Changes to a nanobody against a Flavobacterium sorting signal protein

The target was a T9SS sorting signal type C domain-containing protein from an unclassified Flavobacterium.

Target sequence: TNPVFNSNQVIIYKNPSNDFVINTGNAIMSIVKVFDIRGRLIQEKKAINANHTIINVGDTNEVLLVQITSQDGVVVTKKVIR

Starting nanobody, numbered sequentially along the chain: QVQLQESGGGLVQPGGSLRLSCAASGRIFRRYPISWFRQAPGKEREFVAVAGLNDSENFYADSVQGRFTVSRDDAKNTVYLQMNSLKPEDTAVYYCAILGVRTYGGDGNYWGQGTQVTVSS

All structures and effects described here were predicted by a structural model, and none was checked by experiment.

The first variant combined F59L in CDR2 with V101A in CDR3, and predicted affinity rose. The binder's Phe59 had rested against target Leu65, Thr77, Lys78 and Lys79, whereas Leu59 settled mainly on Thr77 and Lys78. The binder's Glu57 also gained a hydrogen bond to target Ser7. Position 101 made no lasting contact as either valine or alanine. The smaller leucine may have fitted the target's strand better, though the two changes could not be judged separately. Both were carried forward in the running best.

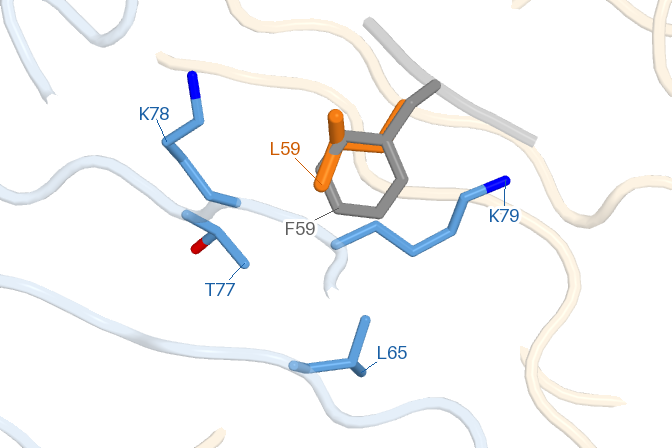
F59L is shown with the old side chain in gray, the new one in orange, and target Leu65, Thr77, Lys78 and Lys79 in blue. The close-ups each come from a single predicted structure, whose polar contacts are dashed; only those that persist from model to model count as bonds in the text.

P33F, in CDR1, was predicted to destabilize the complex severely. The binder's Pro33 had lain against target Val75, and with phenylalanine there the model could not place the nanobody reliably. Proline is compact and restrains the backbone, so the large ring may have crowded the site or loosened the loop. The change was dropped.

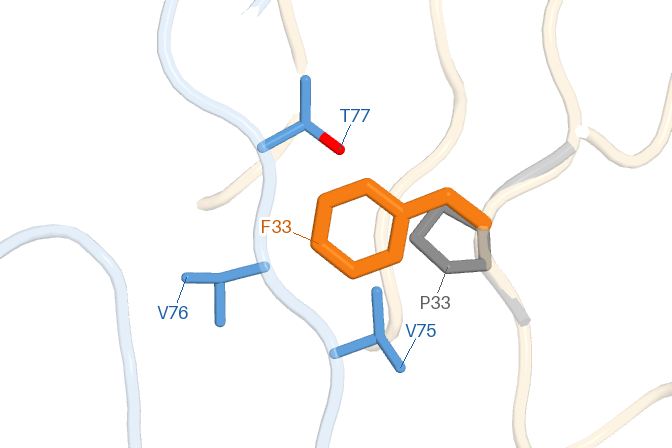
P33F, laid onto the earlier design's pose, is shown with target Val75, Val76 and Thr77.

S56N in CDR2 and L99F in CDR3 together scored far below the running best. The binder's Ser56 had only grazed target Ser7, while Asn56 formed a hydrogen bond to target Asn8. Phe99 kept the contacts of Leu99, lying against target Phe35 and bonding through its backbone to target Gln67. Elsewhere, however, hydrogen bonds disappeared from binder Glu57 to target Ser7, from binder Gly100 to target Lys33, and from binder Asn109 to target Gly39. The loops had probably shifted, at a cost the new bond did not repay. Neither change was kept.

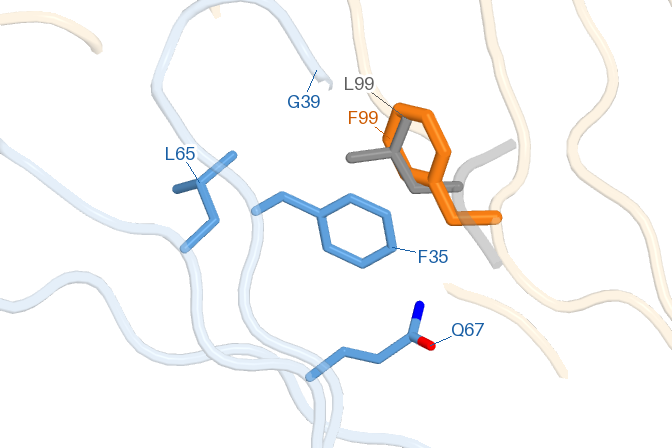
L99F is shown with target Phe35, Gly39, Leu65 and Gln67.

The calculation strongly disfavored Y32W in CDR1 paired with L99W. The binder's Trp32 touched target Val75, as tyrosine had. Trp99 retained the contacts with target Phe35 and Gln67 and spread onto Gly39 and Leu65, but the binder's Asn109 again lost its hydrogen bond to the Gly39 backbone. That loss had now accompanied both aromatic residues at position 99, suggesting that a ring there displaced neighboring parts of CDR3. The pair was discarded.

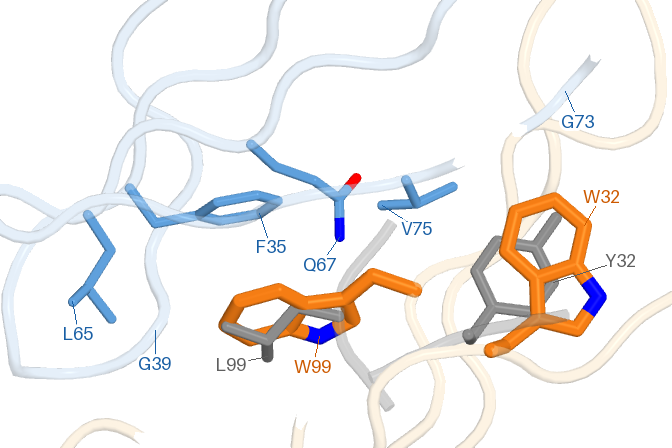
L99W and Y32W are shown with target Phe35, Gly39, Leu65, Gln67, Gly73 and Val75.

With D107E, in CDR3, predicted affinity stayed about level. The binder's Asp107 had scarcely reached target Lys46. The longer glutamate formed salt bridges with target Lys33 and Lys46, but also came close to the target's negatively charged Glu44. Attraction and repulsion may have cancelled, and exposed salt bridges often add little because water already satisfies the charges. Aspartate was retained.

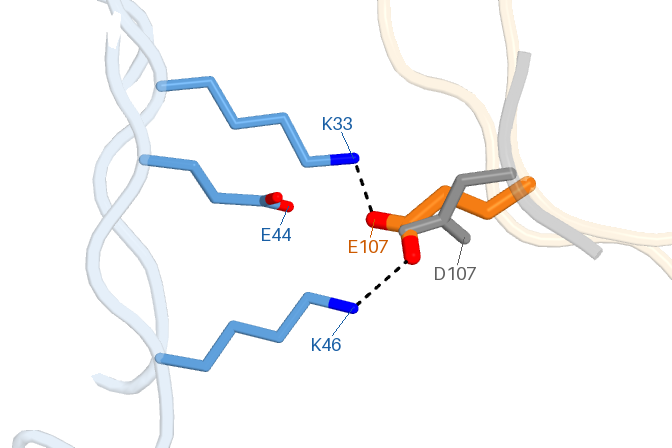
D107E is shown with target Lys33, Glu44 and Lys46.

The combination of S56G and G100N was computed to be highly unfavorable. The binder's Gly56 brushed target Ser7 much as serine had. Gly100 had offered a backbone hydrogen bond to target Lys33, while Asn100 bonded to Lys33 and leaned against both it and Phe35. Meanwhile, the binder's Tyr32 lost contact with target Val75. A side chain at position 100 may have disturbed the seating of the loops, although extra flexibility at position 56 could also have contributed. Both changes were set aside.

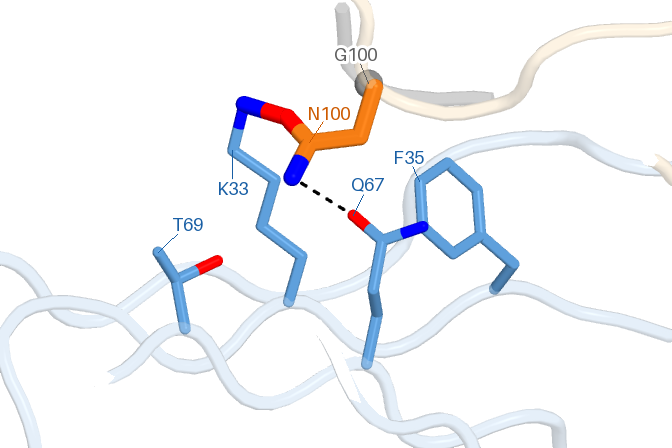
G100N is shown with target Lys33, Phe35, Gln67 and Thr69.

G100D alone scored below the running best. The binder's Asp100 preserved the backbone bond to target Lys33, added a salt bridge to it, and pressed against Lys33 and Phe35. It also sat near the like charge of target Glu44, which gained a salt bridge from the binder's Arg102. Repulsion may have played a part, but neutral asparagine had also appeared in a losing variant. An explanation covering both is that the loop needed glycine's small size or backbone freedom, and Gly100 stayed.

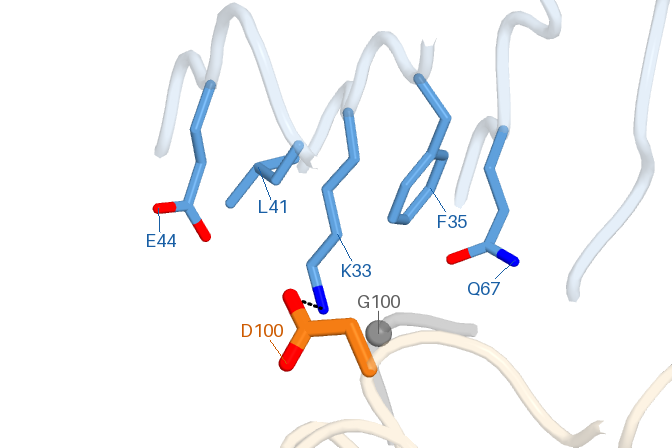
G100D is shown with target Lys33, Phe35, Leu41, Glu44 and Gln67.

E57D, in CDR2, was predicted to stabilize the complex. Like the glutamate before it, the binder's Asp57 lay against target Asn6 and Ser7 and formed hydrogen bonds to Ser7, including its backbone. The contacts therefore did not explain the gain. One possibility is that a shorter side chain gave up less freedom in making the same bonds. Asp57 joined the running best.

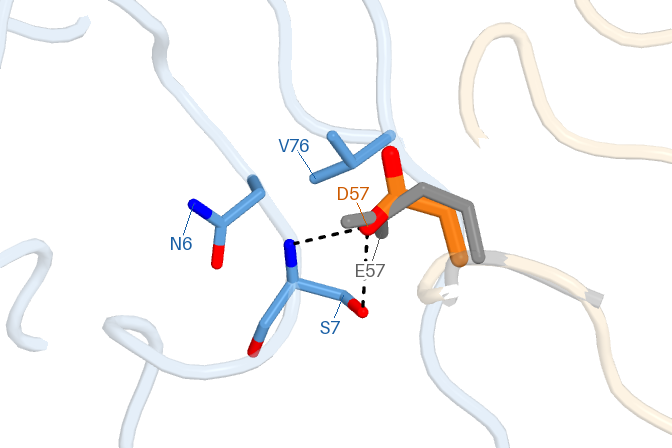
E57D is shown with target Asn6, Ser7 and Val76.

The calculation favored L53F together with S56I, both in CDR2. Binder position 53 only skimmed target Val75, whether leucine or phenylalanine. Ile56 kept the backbone hydrogen bond that Ser56 by then made to target Ser7, and added contact with target Asn6 and Asn8. A nonpolar side chain can rest against polar residues while its backbone does the hydrogen bonding. This added contact was a plausible, though untested, source of the gain, and both changes were carried forward.

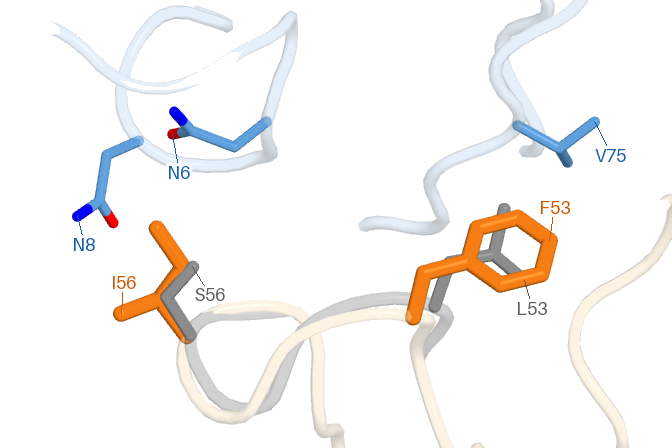
S56I and L53F are shown with target Asn6, Asn8 and Val75.

Predicted affinity fell steeply with I56L and L99Y. The model found no dependable arrangement for the complex, so the new contacts could not be read. The binder's Ile56 had lain along target Asn6 and Asn8, and its Leu99 against target Phe35. Another ring at position 99 fitted the earlier suspicion of crowding, but this variant alone could not assign the loss. It was not kept.

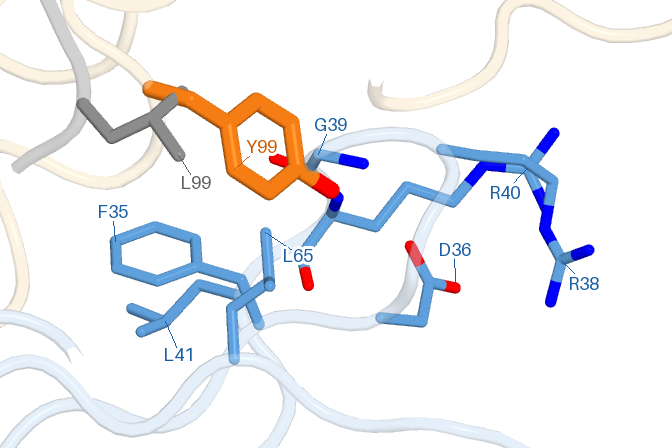
L99Y, laid onto the earlier design's pose, is shown with target Phe35, Asp36, Arg38, Gly39, Arg40, Leu41 and Leu65.

F53L with R102H in CDR3 scored about even with the running best. The binder's Leu53 remained at the fringe of target Val75. Arg102 had made no persistent contact in the running best, while His102 formed a hydrogen bond to target Lys33. Unless the effects offset each other, neither that bond nor the ring at position 53 mattered much, which hinted that Ile56 had supplied the earlier gain. The running best was unchanged.

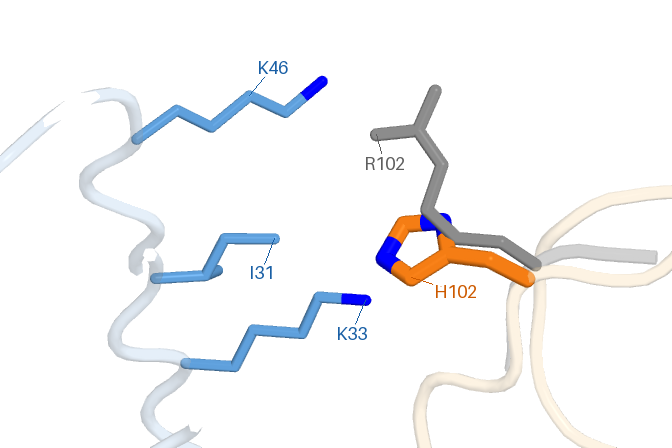
R102H is shown with target Ile31, Lys33 and Lys46.

D57I and L99P were predicted to destabilize the complex greatly. No trustworthy placement emerged, but chemistry suggested a problem with each change. Isoleucine lacked the carboxylate with which the binder's Asp57 could bond to target Ser7. Proline, having no backbone NH and a restricted shape, may have disrupted the bond from binder position 99 to target Gln67. Both were dropped.

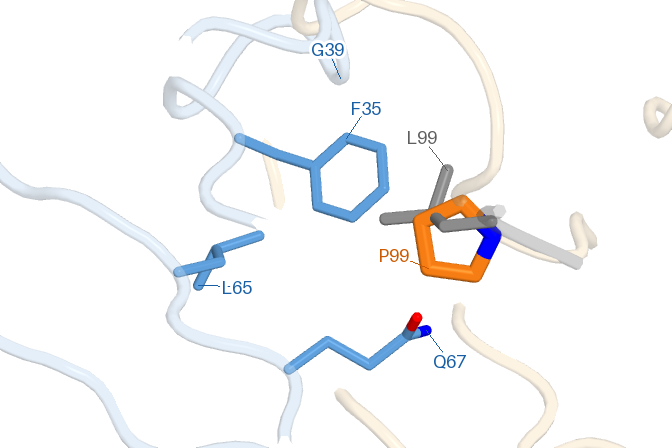
L99P, laid onto the earlier design's pose, is shown with target Phe35, Gly39, Leu65 and Gln67.

On its own, L59K was computed to be very unfavorable. The binder's Leu59 had covered target Thr77, Lys78 and Lys79, whereas Lys59 gave up those contacts and formed a hydrogen bond to target Ser7. The carbon stems of lysines can support a nonpolar neighbor, but their charged tips would be expected to repel another lysine. The lost packing probably outweighed the new bond, and leucine stayed.

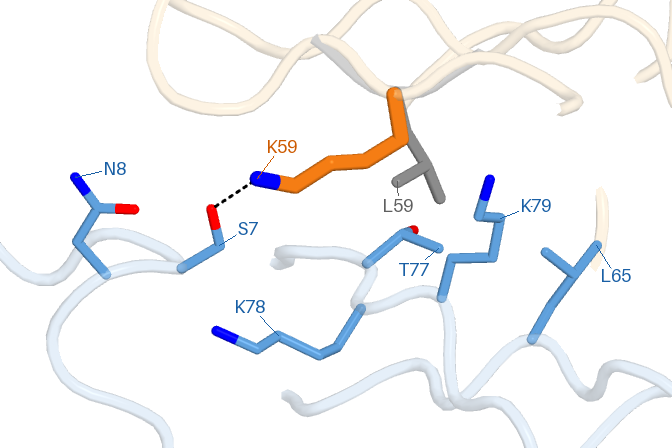
L59K is shown with target Ser7, Asn8, Leu65, Thr77, Lys78 and Lys79.

L59F combined with L99I was heavily disfavored by the calculation. The binder's Phe59 regained contact with target Leu65, and Ile99 kept leucine's contacts with target Phe35 and Gln67. The binder's Asp57 gained a salt bridge to target Lys78 but lost its bond to the Ser7 backbone, and both it and Ile56 left target Asn6. The ring may have pushed CDR2 aside, consistent with the first variant, although isoleucine's branching near the backbone could also have strained CDR3. Neither change was adopted.

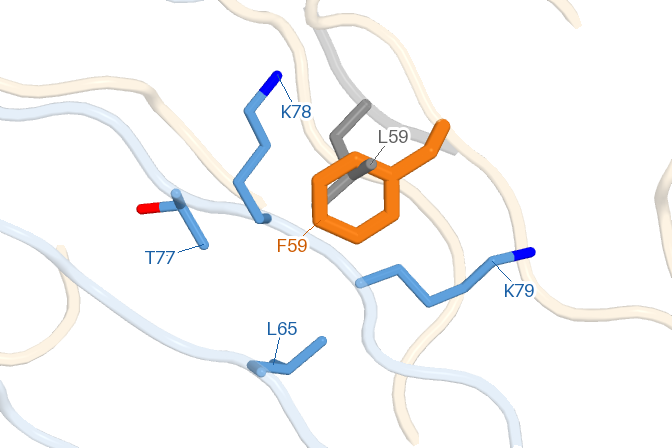
L59F is shown with target Leu65, Thr77, Lys78 and Lys79.

L99P with N109R, both in CDR3, scored well below the running best, by a large margin. As with the earlier proline variant, the model could not settle on a position for the nanobody. The changes put at risk the bonds from binder Leu99 to target Gln67 and from binder Asn109 to the backbone of target Gly39. Proline was the shared suspect, but arginine's role remained unknown. The pair was rejected.

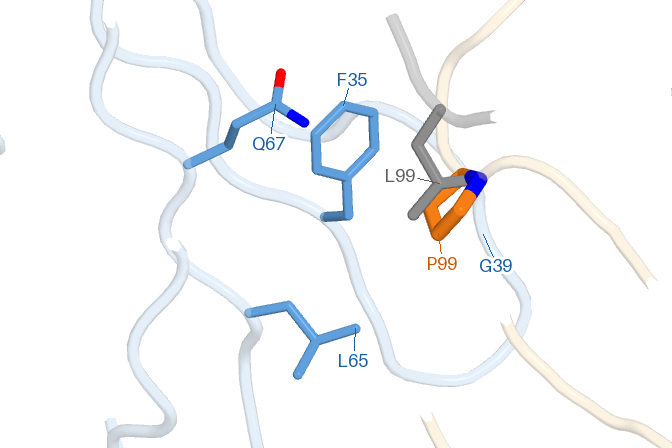
L99P is shown with target Phe35, Gly39, Leu65 and Gln67.

F53M and I56L left predicted affinity essentially unchanged. The binder's Met53 hardly met target Val75, and Leu56 made only light contact with target Asn6, Ser7 and Asn8, while the binder's Asp57 gained contact with target Val76. Isoleucine's close fit thus seemed dispensable. Because leucine was tolerated here, tyrosine at position 99 became the likelier cause of the loss seen with I56L and L99Y. The running best stood.

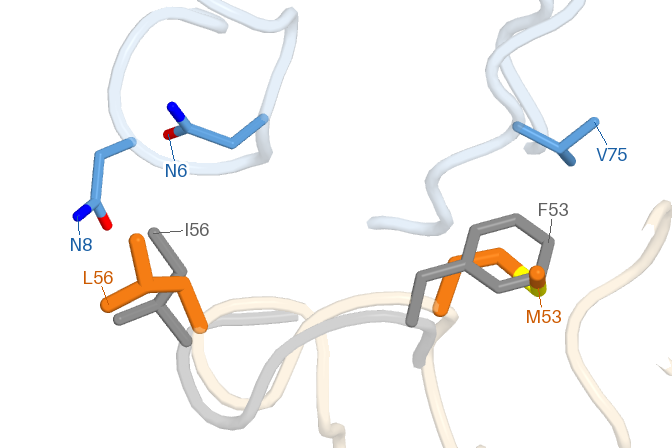
I56L and F53M are shown with target Asn6, Asn8 and Val75.

The best design overall carried L53F, S56I, E57D, F59L and V101A. Its predicted affinity was far above that of the starting nanobody, and the model placed its interface with confidence.

Final sequence: QVQLQESGGGLVQPGGSLRLSCAASGRIFRRYPISWFRQAPGKEREFVAVAGFNDIDNLYADSVQGRFTVSRDDAKNTVYLQMNSLKPEDTAVYYCAILGARTYGGDGNYWGQGTQVTVSS

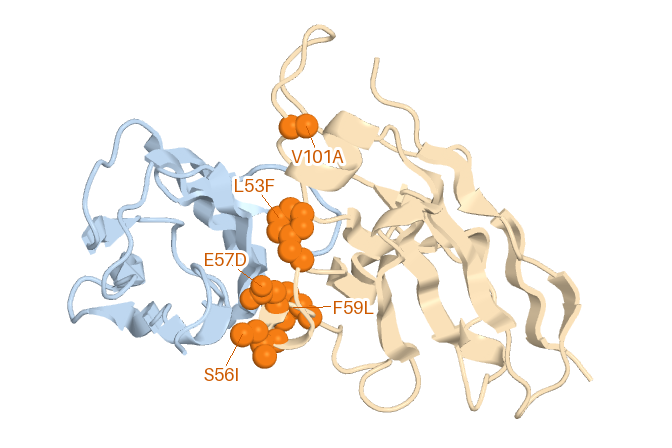
The whole final complex is shown with the target in pale blue, the binder in pale orange, and the side chains that differ from the start as orange spheres.

Against this target, the predictions favored compact side chains that preserved the hydrogen bonds around them. In CDR2, that meant leucine at position 59 against target Thr77, Lys78 and Lys79, aspartate at 57 bonding to target Ser7, and isoleucine or leucine at 56 beside target Asn6 and Asn8. Position 53 appeared tolerant of different nonpolar residues. In CDR1, Pro33 suited target Val75. In CDR3, the preferred arrangement was Leu99 against target Phe35 with a backbone bond to Gln67, Gly100 bonding to target Lys33, and Asn109 bonding to target Gly39.

Other contacts came from binder residues that were never varied. Phe37 and Phe47 lay against the target's loop from Ile37 to Gly39, Val50 touched target Thr77, and Glu44 formed a salt bridge with target Arg38. The binder's Tyr60 backbone and Asp62 side chain held target Lys79.

The predictions argued against a bulky ring at binder position 33, a positive charge at 59, and the side chains tried at 100. Every variant that replaced Leu99 fared far worse, although each also carried another change. New salt bridges and hydrogen bonds near target Lys33 brought no predicted gain, and added contacts generally did not compensate for losing those already in place.